# Binder mutations at the surface of a Plakobranchidae reverse transcriptase

The binder covered a target surface formed by a short helix, a strand and neighbouring loops, with hydrophobic and basic side chains. The target was a reverse transcriptase from Plakobranchidae, possibly a single domain of it. All structures and binding outcomes here were computed, not measured.

Target sequence: MPDYLSRLDNKYNWKIHPNLFRYLDNIWGPHTMDRFACMNSAQCARYNSLFFDPTTSGVDAFSQTDWRNENNFVNAPFRLLSRVLNKLDQYQALATIIAPMFRAHAFFLKLINRSIAPPIRLPKARDFCLPMSNTLPEPLRNPKWKFYAWRVCGRRNCCPADGH

Starting binder: MSRREREDERLIDELVREFRKLERRRRGRDISEEEARRKFRRAIDRDDRRRRLAKVILFFLREADDEEELELVERMFEDFFEESR

This is the structural model for those sequences.
């Protein structure tokens, strides 16, 4: 468990370029909660972190109950995005999500079905990411991957029995 | 014709144009403008959610630039036309 959490910390070591964040704030903001951040990477005044720190607004985004009340900014490890969509459905919450065009059809269709505006195409990762460490995660380094800012809202059919 | 109906027709015009290009390119098929327009009118059916979904599919149709991405867009259209609920 500690090793898994340490790997998640490494994914919090980058942020999007301030100019891009300002642009997203201008069209879909103001964003009020950065759900997957740390003291060094937070792009909203309020943020959730993986571990306690003196300025966090809450530890573990998935344990928070205030998603409905926020304009959520989500720059998360991509493998967590399915859980994020479930959270958005649970609270019928709004979010801006940084994510690629997914080639896994089932997840991609879920993301599309929650989109409330056409996504915004981002430049190459080296131009929109500010790495806080020497390297970017593999998906961000792959030139074949296209990245977008997605504007999404959770769906009302998020009852536990909704299987599709 | 109401303002909403005019907006829907403009969206349908774009969808028809781009979908016909896709069908020609991917399946060698010349679907008529009238047939394509009828399919999109039925699929949207004056529903706001369906309209927004159509716009997102159109966005990705314009973004697709390799065969895998075009195949993905084709599946989006298939699901869109076959949705019955």
């Amino acid at each position: 468990m500690p090793d898994y959490l340490s790997r998640l910390d490494n994914k919090y070591n980058w942020k999007i370029h301030p100019n891009l964040f300002r642009y997203l704030d201008n069209i879909w903001g103001p964003h009020t909660m950065d759900r997957f951040a740390c003291m060094n990477s937070a792009q909203c005044a309020r943020y959730n972190s993986l571990f306690f720190d003196p300025t966090t607004s809450g530890v573990d985004a998935f344990s928070q109950t205030d998603w409905r009340n926020e304009n959520n900014f989500v720059n998360a490890p991509f493998r967590l995005l399915s859980r994020v969509l479930n959270k958005l459905d649970q609270y019928q919450a709004l979010a801006t999500i940084i994510a690629p065009m997914f080639r896994a059809h089932a997840f991609f269709l879920k993301l599309i079905n929650r989109s409330i505006a056409p996504p915004i195409r981002l430049p190459k990762a080296r131009d929109f990411c500010l790495p806080m460490s020497n390297t970017l995660p593999e998906p961000l380094r792959n030139p074949k991957w296209k990245f977008y800012a997605w504007r999404v809202c959770g769906r009302r059919n998020c009852c536990p029995a909704d299987g599709h | 014709m109401s303002r909403r109906e005019r907006e829907d027709e403009r969206l349908i015009d774009e969808l028809v144009r781009e979908f016909r290009k896709l069908e020609r390119r991917r399946r060698g098929r010349d679907i008529s403008e009238e047939e394509a327009r009828r399919k999109f009118r039925r699929a949207i059916d004056r529903d706001d959610r369906r309209r927004r979904l159509a716009k997102v599919i159109l966005f990705f149709l314009r973004e697709a630039d390799d065969e895998e991405e075009l195949e993905l867009v084709e599946r989006m259209f298939e699901d869109f036309f076959e949705e019955s609920r």

The 85-residue binder made contact through helices 3 and 4 and their connecting loop. Each step mutated the baseline, the best design so far, and was compared with it.

## 1. Glu63Phe/Glu69Asp

Binder Glu63 (helix 3) formed a salt bridge with target Arg121 and hydrogen-bonded to Tyr148 and the Lys146 backbone; binder Glu69 (helix 4) paired with target Arg103 and Lys146. With both mutations, binding was expected to fall sharply. No reliable pose emerged, and this step could not separate their effects.

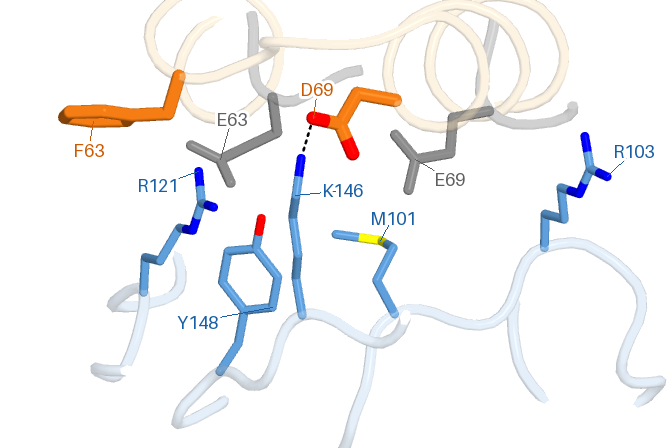
Glu63Phe/Glu69Asp near target Arg103, Arg121, Lys146 and Tyr148, with old side chains gray, new ones orange and target residues blue. Only one of the repeated predictions is pictured each time, with dashes for its possible hydrogen bonds; a bond that most other predictions lack is treated as absent in the text.

## 2. Phe60Asp

Binder Phe60 (helix 3) lay against target Met101, Phe108, Ile112, Pro119, Tyr148 and Trp150. Here aspartate greatly lowered predicted binding. The binder could not be placed confidently, probably because a charge had replaced the ring filling this hydrophobic patch.

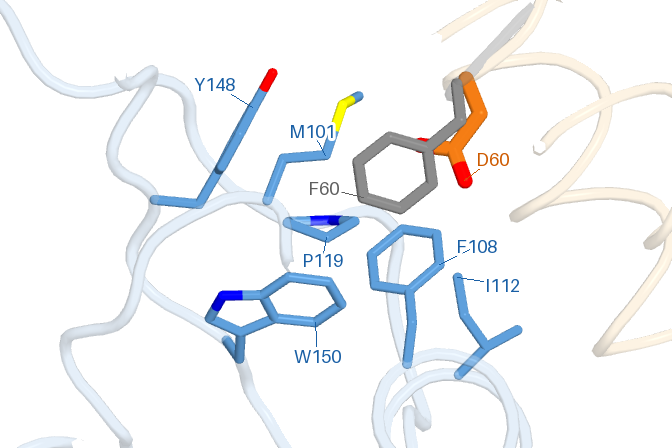
Phe60Asp, overlaid on the earlier pose, with target Phe108, Ile112 and Trp150.

## 3. Leu72Asn

Binder Leu72 (helix 4) rested on target His105 and Phe108. The modelled asparagine variant bound less favorably. Asn72 only grazed the surface, and binder Arg75 lost its hydrogen bond to target His105, suggesting that this site needed nonpolar bulk.

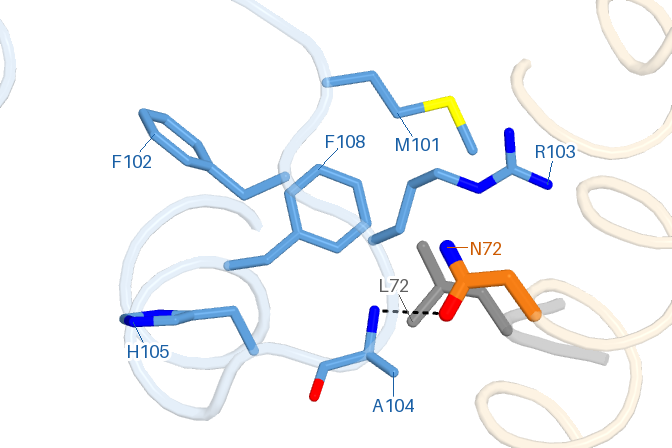
Leu72Asn with target His105 and Phe108.

## 4. Arg49His/Glu69Gly

Binder Arg49 (helix 3) sat near the like-charged target Arg155, while binder Glu69 contacted target Met101, Arg103 and Lys146. The variant's predicted affinity dropped steeply. Its pose was uncertain; glycine removed two salt bridges and may have loosened helix 4, but neither mutation was isolated.

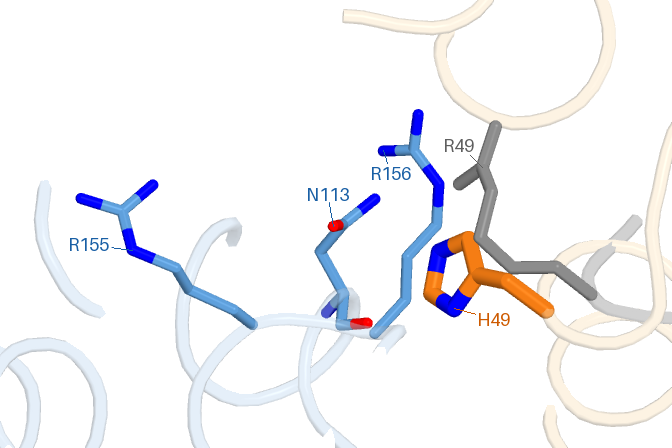
Arg49His with target Asn113, Arg155 and Arg156.

## 5. Arg52Gln

Binder Arg52 (helix 3) leaned on target Ile116. Upon mutation to glutamine, the complex was predicted to form less readily. Gln52 hardly reached Ile116, and the hydrogen bond from binder Arg75 to target His105 disappeared. Arginine's longer chain probably covered Ile116 better.

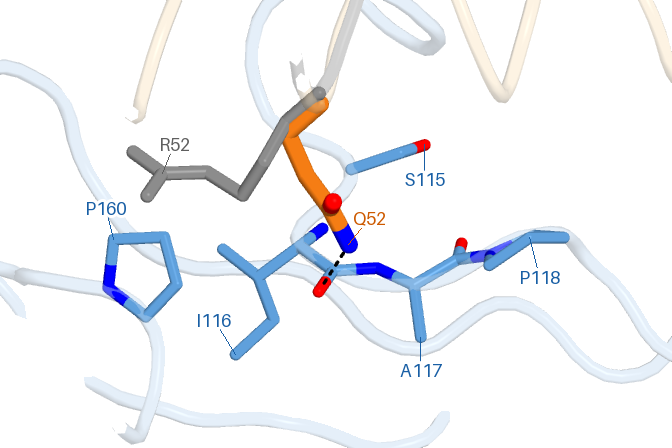
Arg52Gln with target Ile116, Ala117 and Pro118.

## 6. Glu63Phe

Binder Glu63, which linked target Arg121, Lys146 and Tyr148, was mutated alone. Binding was expected to decrease. Phe63 merely brushed Arg121, and binder Asp66 and Glu69 lost their salt bridges to target Arg103. The ring apparently could not replace the carboxylate's polar interactions.

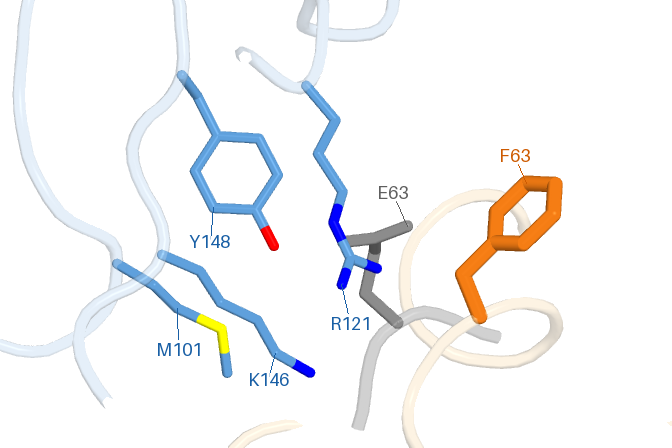
Glu63Phe with target Arg121, Lys146 and Tyr148.

## 7. Phe59Asp

Binder Phe59 (helix 3) covered target Pro118, Pro119 and Tyr148. Here aspartate cut predicted binding severely. No dependable pose remained, plausibly because a small, charged side chain could not pack against these rings.

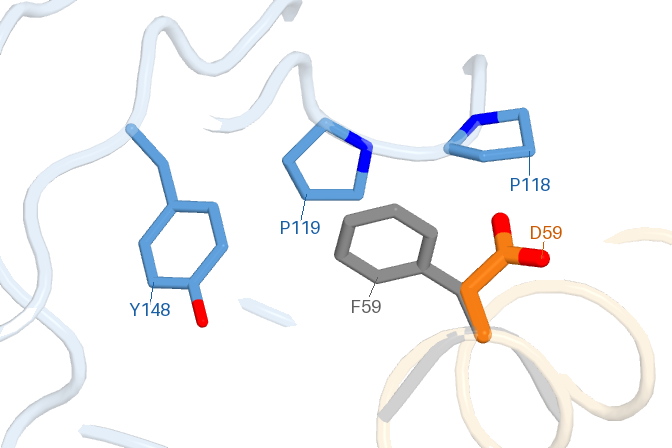
Phe59Asp, overlaid on the earlier pose, with target Pro118, Pro119 and Tyr148.

## 8. Leu53Ile/Glu63Asp

Binder Leu53 (helix 3) scarcely met target Ile112 and Asn113, and binder Glu63 had one salt bridge, to target Arg121. The modelled variant bound more favorably and became the baseline. Ile53 packed against Asn113, while Asp63 kept the hydrogen bonds and paired with both Arg121 and Lys146 of the target. Either mutation could have supplied the gain.

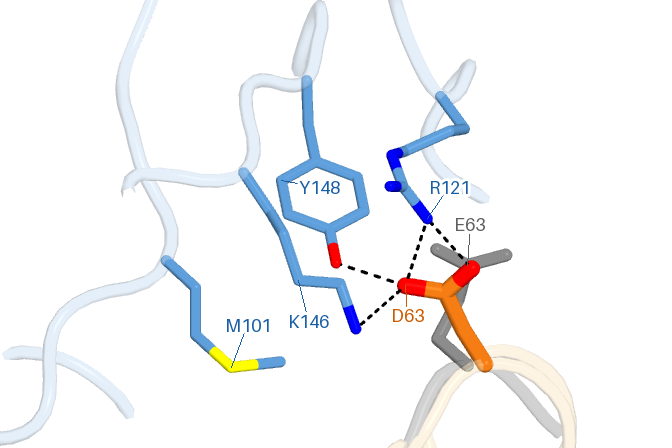
Glu63Asp with target Arg121, Lys146 and Tyr148.

## 9. Glu69Asp

Binder Glu69 touched target Met101 and paired with Arg103 and Lys146. With aspartate, predicted affinity was roughly maintained, and the baseline was unchanged. Asp69 lost the Met101 contact but kept both salt bridges, suggesting that charge mattered more than length.

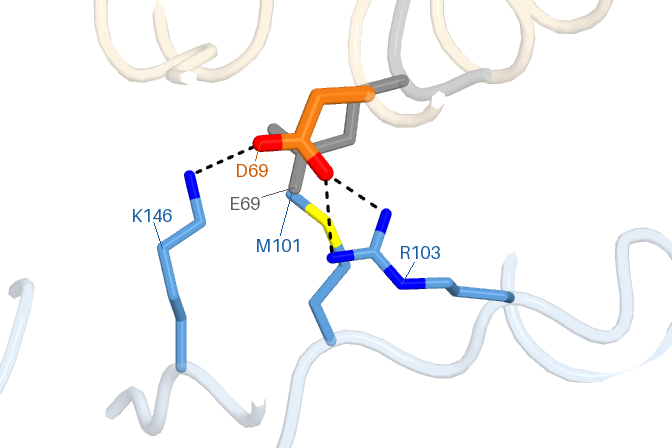
Glu69Asp with target Met101, Arg103 and Lys146.

## 10. Val56Tyr/Glu69Asp

Binder Val56 (helix 3) nestled against target Ile112 and Pro119, and binder Glu69 bridged target Arg103 and Lys146. Upon both mutations, the modelled complex formed less readily. Tyr56 gained hydrogen bonds to target Ser115 and the Ala117 backbone, but binder Arg52, Phe60 and Asp69 lost contact with target Ile116, Phe108 and Arg103, respectively. Since Glu69Asp alone was neutral, tyrosine's bulk was the likelier cause.

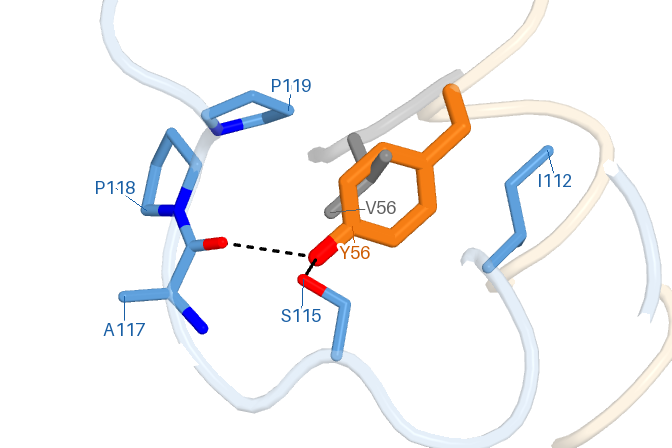
Val56Tyr with target Ile112, Ser115, Ala117 and Pro119.

## 11. Asp63Asn

Binder Asp63 engaged target Arg121, Lys146 and Tyr148. With asparagine, binding was expected to decline steeply. Asn63 retained only the hydrogen bond to the Lys146 backbone. As the two side chains are similar in size, the lost charge was probably responsible.

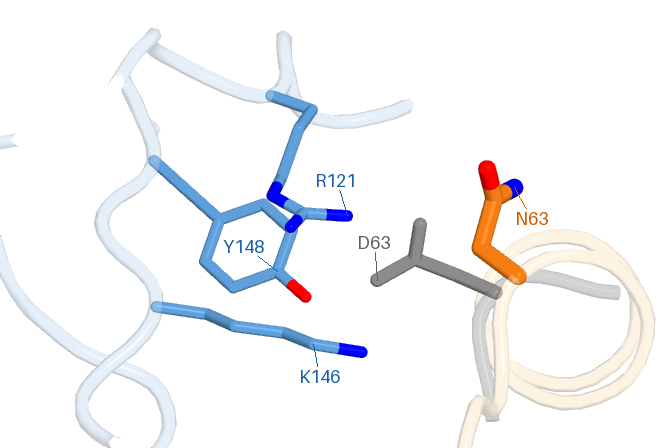
Asp63Asn with target Arg121, Lys146 and Tyr148.

## 12. Glu68Leu

Binder Glu68 (helix 4) formed a salt bridge with target Arg103. Here leucine lowered predicted binding. Leu68 packed against Arg103, but binder Glu69 also lost its bridge to that arginine. Nonpolar contact seemed a poor substitute for charge pairing.

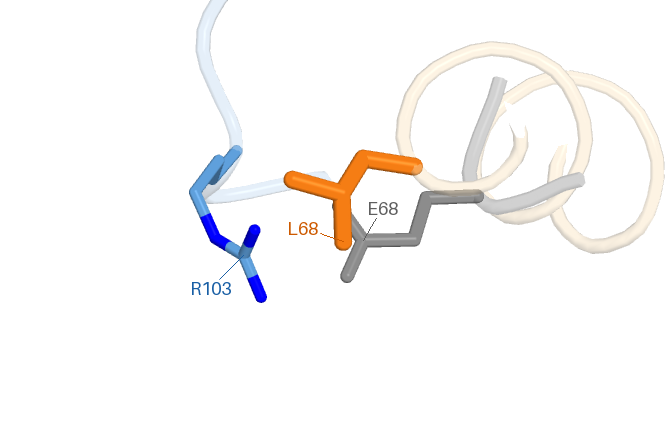
Glu68Leu with target Arg103.

## 13. Val56Trp/Phe59Trp

Binder Val56 contacted target Ile112 and Pro119, and binder Phe59 contacted target Pro119 and Tyr148. The modelled variant bound far less favorably. It had no well-defined pose; the two tryptophans may have crowded the interface, though their individual effects were unresolved.

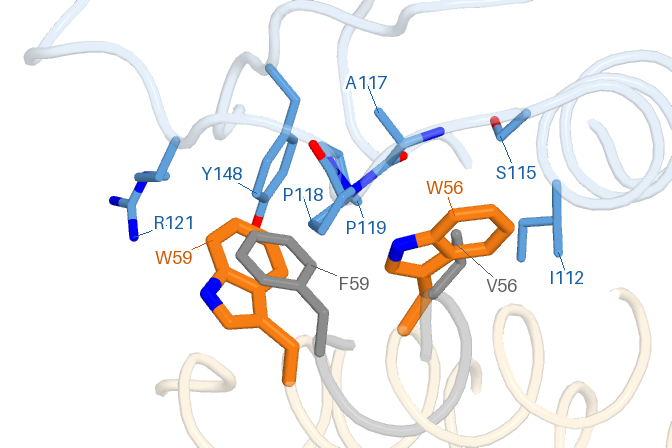
Val56Trp/Phe59Trp with target Ile112, Pro119 and Tyr148.

## 14. Arg49Asn

In this baseline, binder Arg49 hydrogen-bonded to the backbone of target Asn113, still close to Arg155. The asparagine variant's predicted affinity decreased. Asn49 made no lasting contact, so arginine's reach apparently outweighed any repulsion.

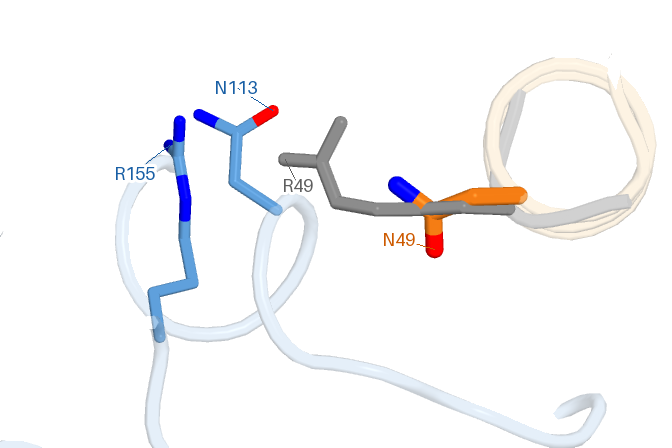
Arg49Asn with target Asn113 and Arg155.

## 15. Met76Ala

Binder Met76 (helix 4) pressed on target Phe108, Leu109 and Ile112. Upon mutation to alanine, the complex was predicted to form much more readily, and the variant became the baseline. Ala76 only skimmed those residues, but binder Val56, Phe60 and Leu72 gained contact with target Ser115, Ile112 and Arg103, respectively. Removing bulk may have let the helices settle closer, although the contacts alone did not explain so large a gain.

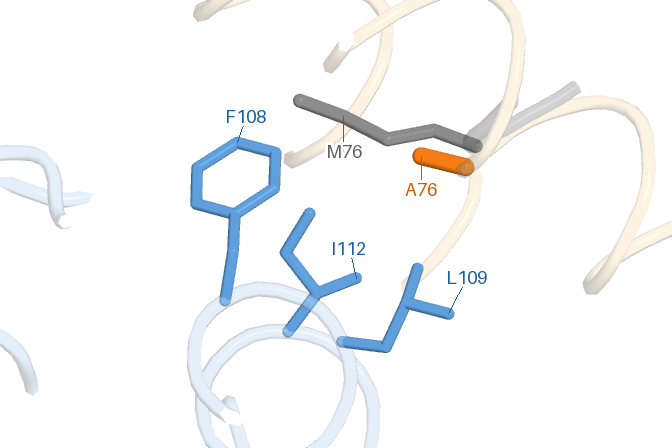
Met76Ala with target Phe108, Leu109 and Ile112.

## Final design and target preferences

The best design carried Leu53Ile/Glu63Asp/Met76Ala. It had a confidently modelled interface and far better predicted binding than the start.

Final binder: MSRREREDERLIDELVREFRKLERRRRGRDISEEEARRKFRRAIDRDDRRRRIAKVILFFLRDADDEEELELVERAFEDFFEESR

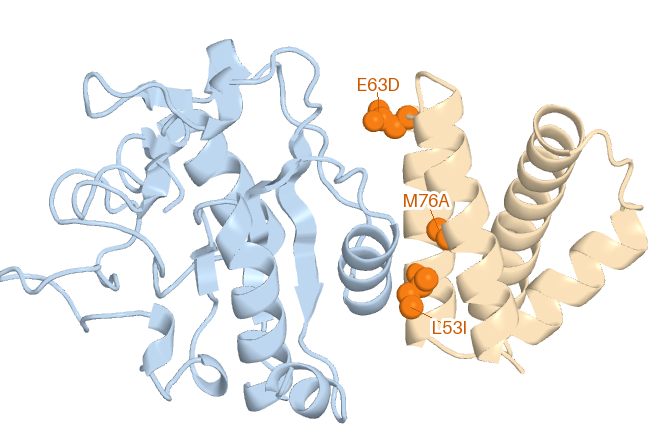
The final complex, with the target pale blue, the binder pale orange and side chains differing from the start as orange spheres.

The predictions favored a hydrophobic centre: binder Phe59 and Phe60 against the target surface around Pro119 and Tyr148, Leu72 on target Phe108, a compact Val56 and a small residue at position 76. Beside it, they favored acids at binder position 63, facing target Arg121 and Lys146, and at 68 and 69, facing target Arg103. Either acid served at 69, while the benefit of Asp63 over glutamate was not separated from that of Ile53. Long arginines were preferred at binder positions 49 and 52, reaching target Asn113 and Ile116.

The predictions argued against charged or polar replacements in the centre, removal of the acids beside it, and, less certainly, large aromatics at position 56.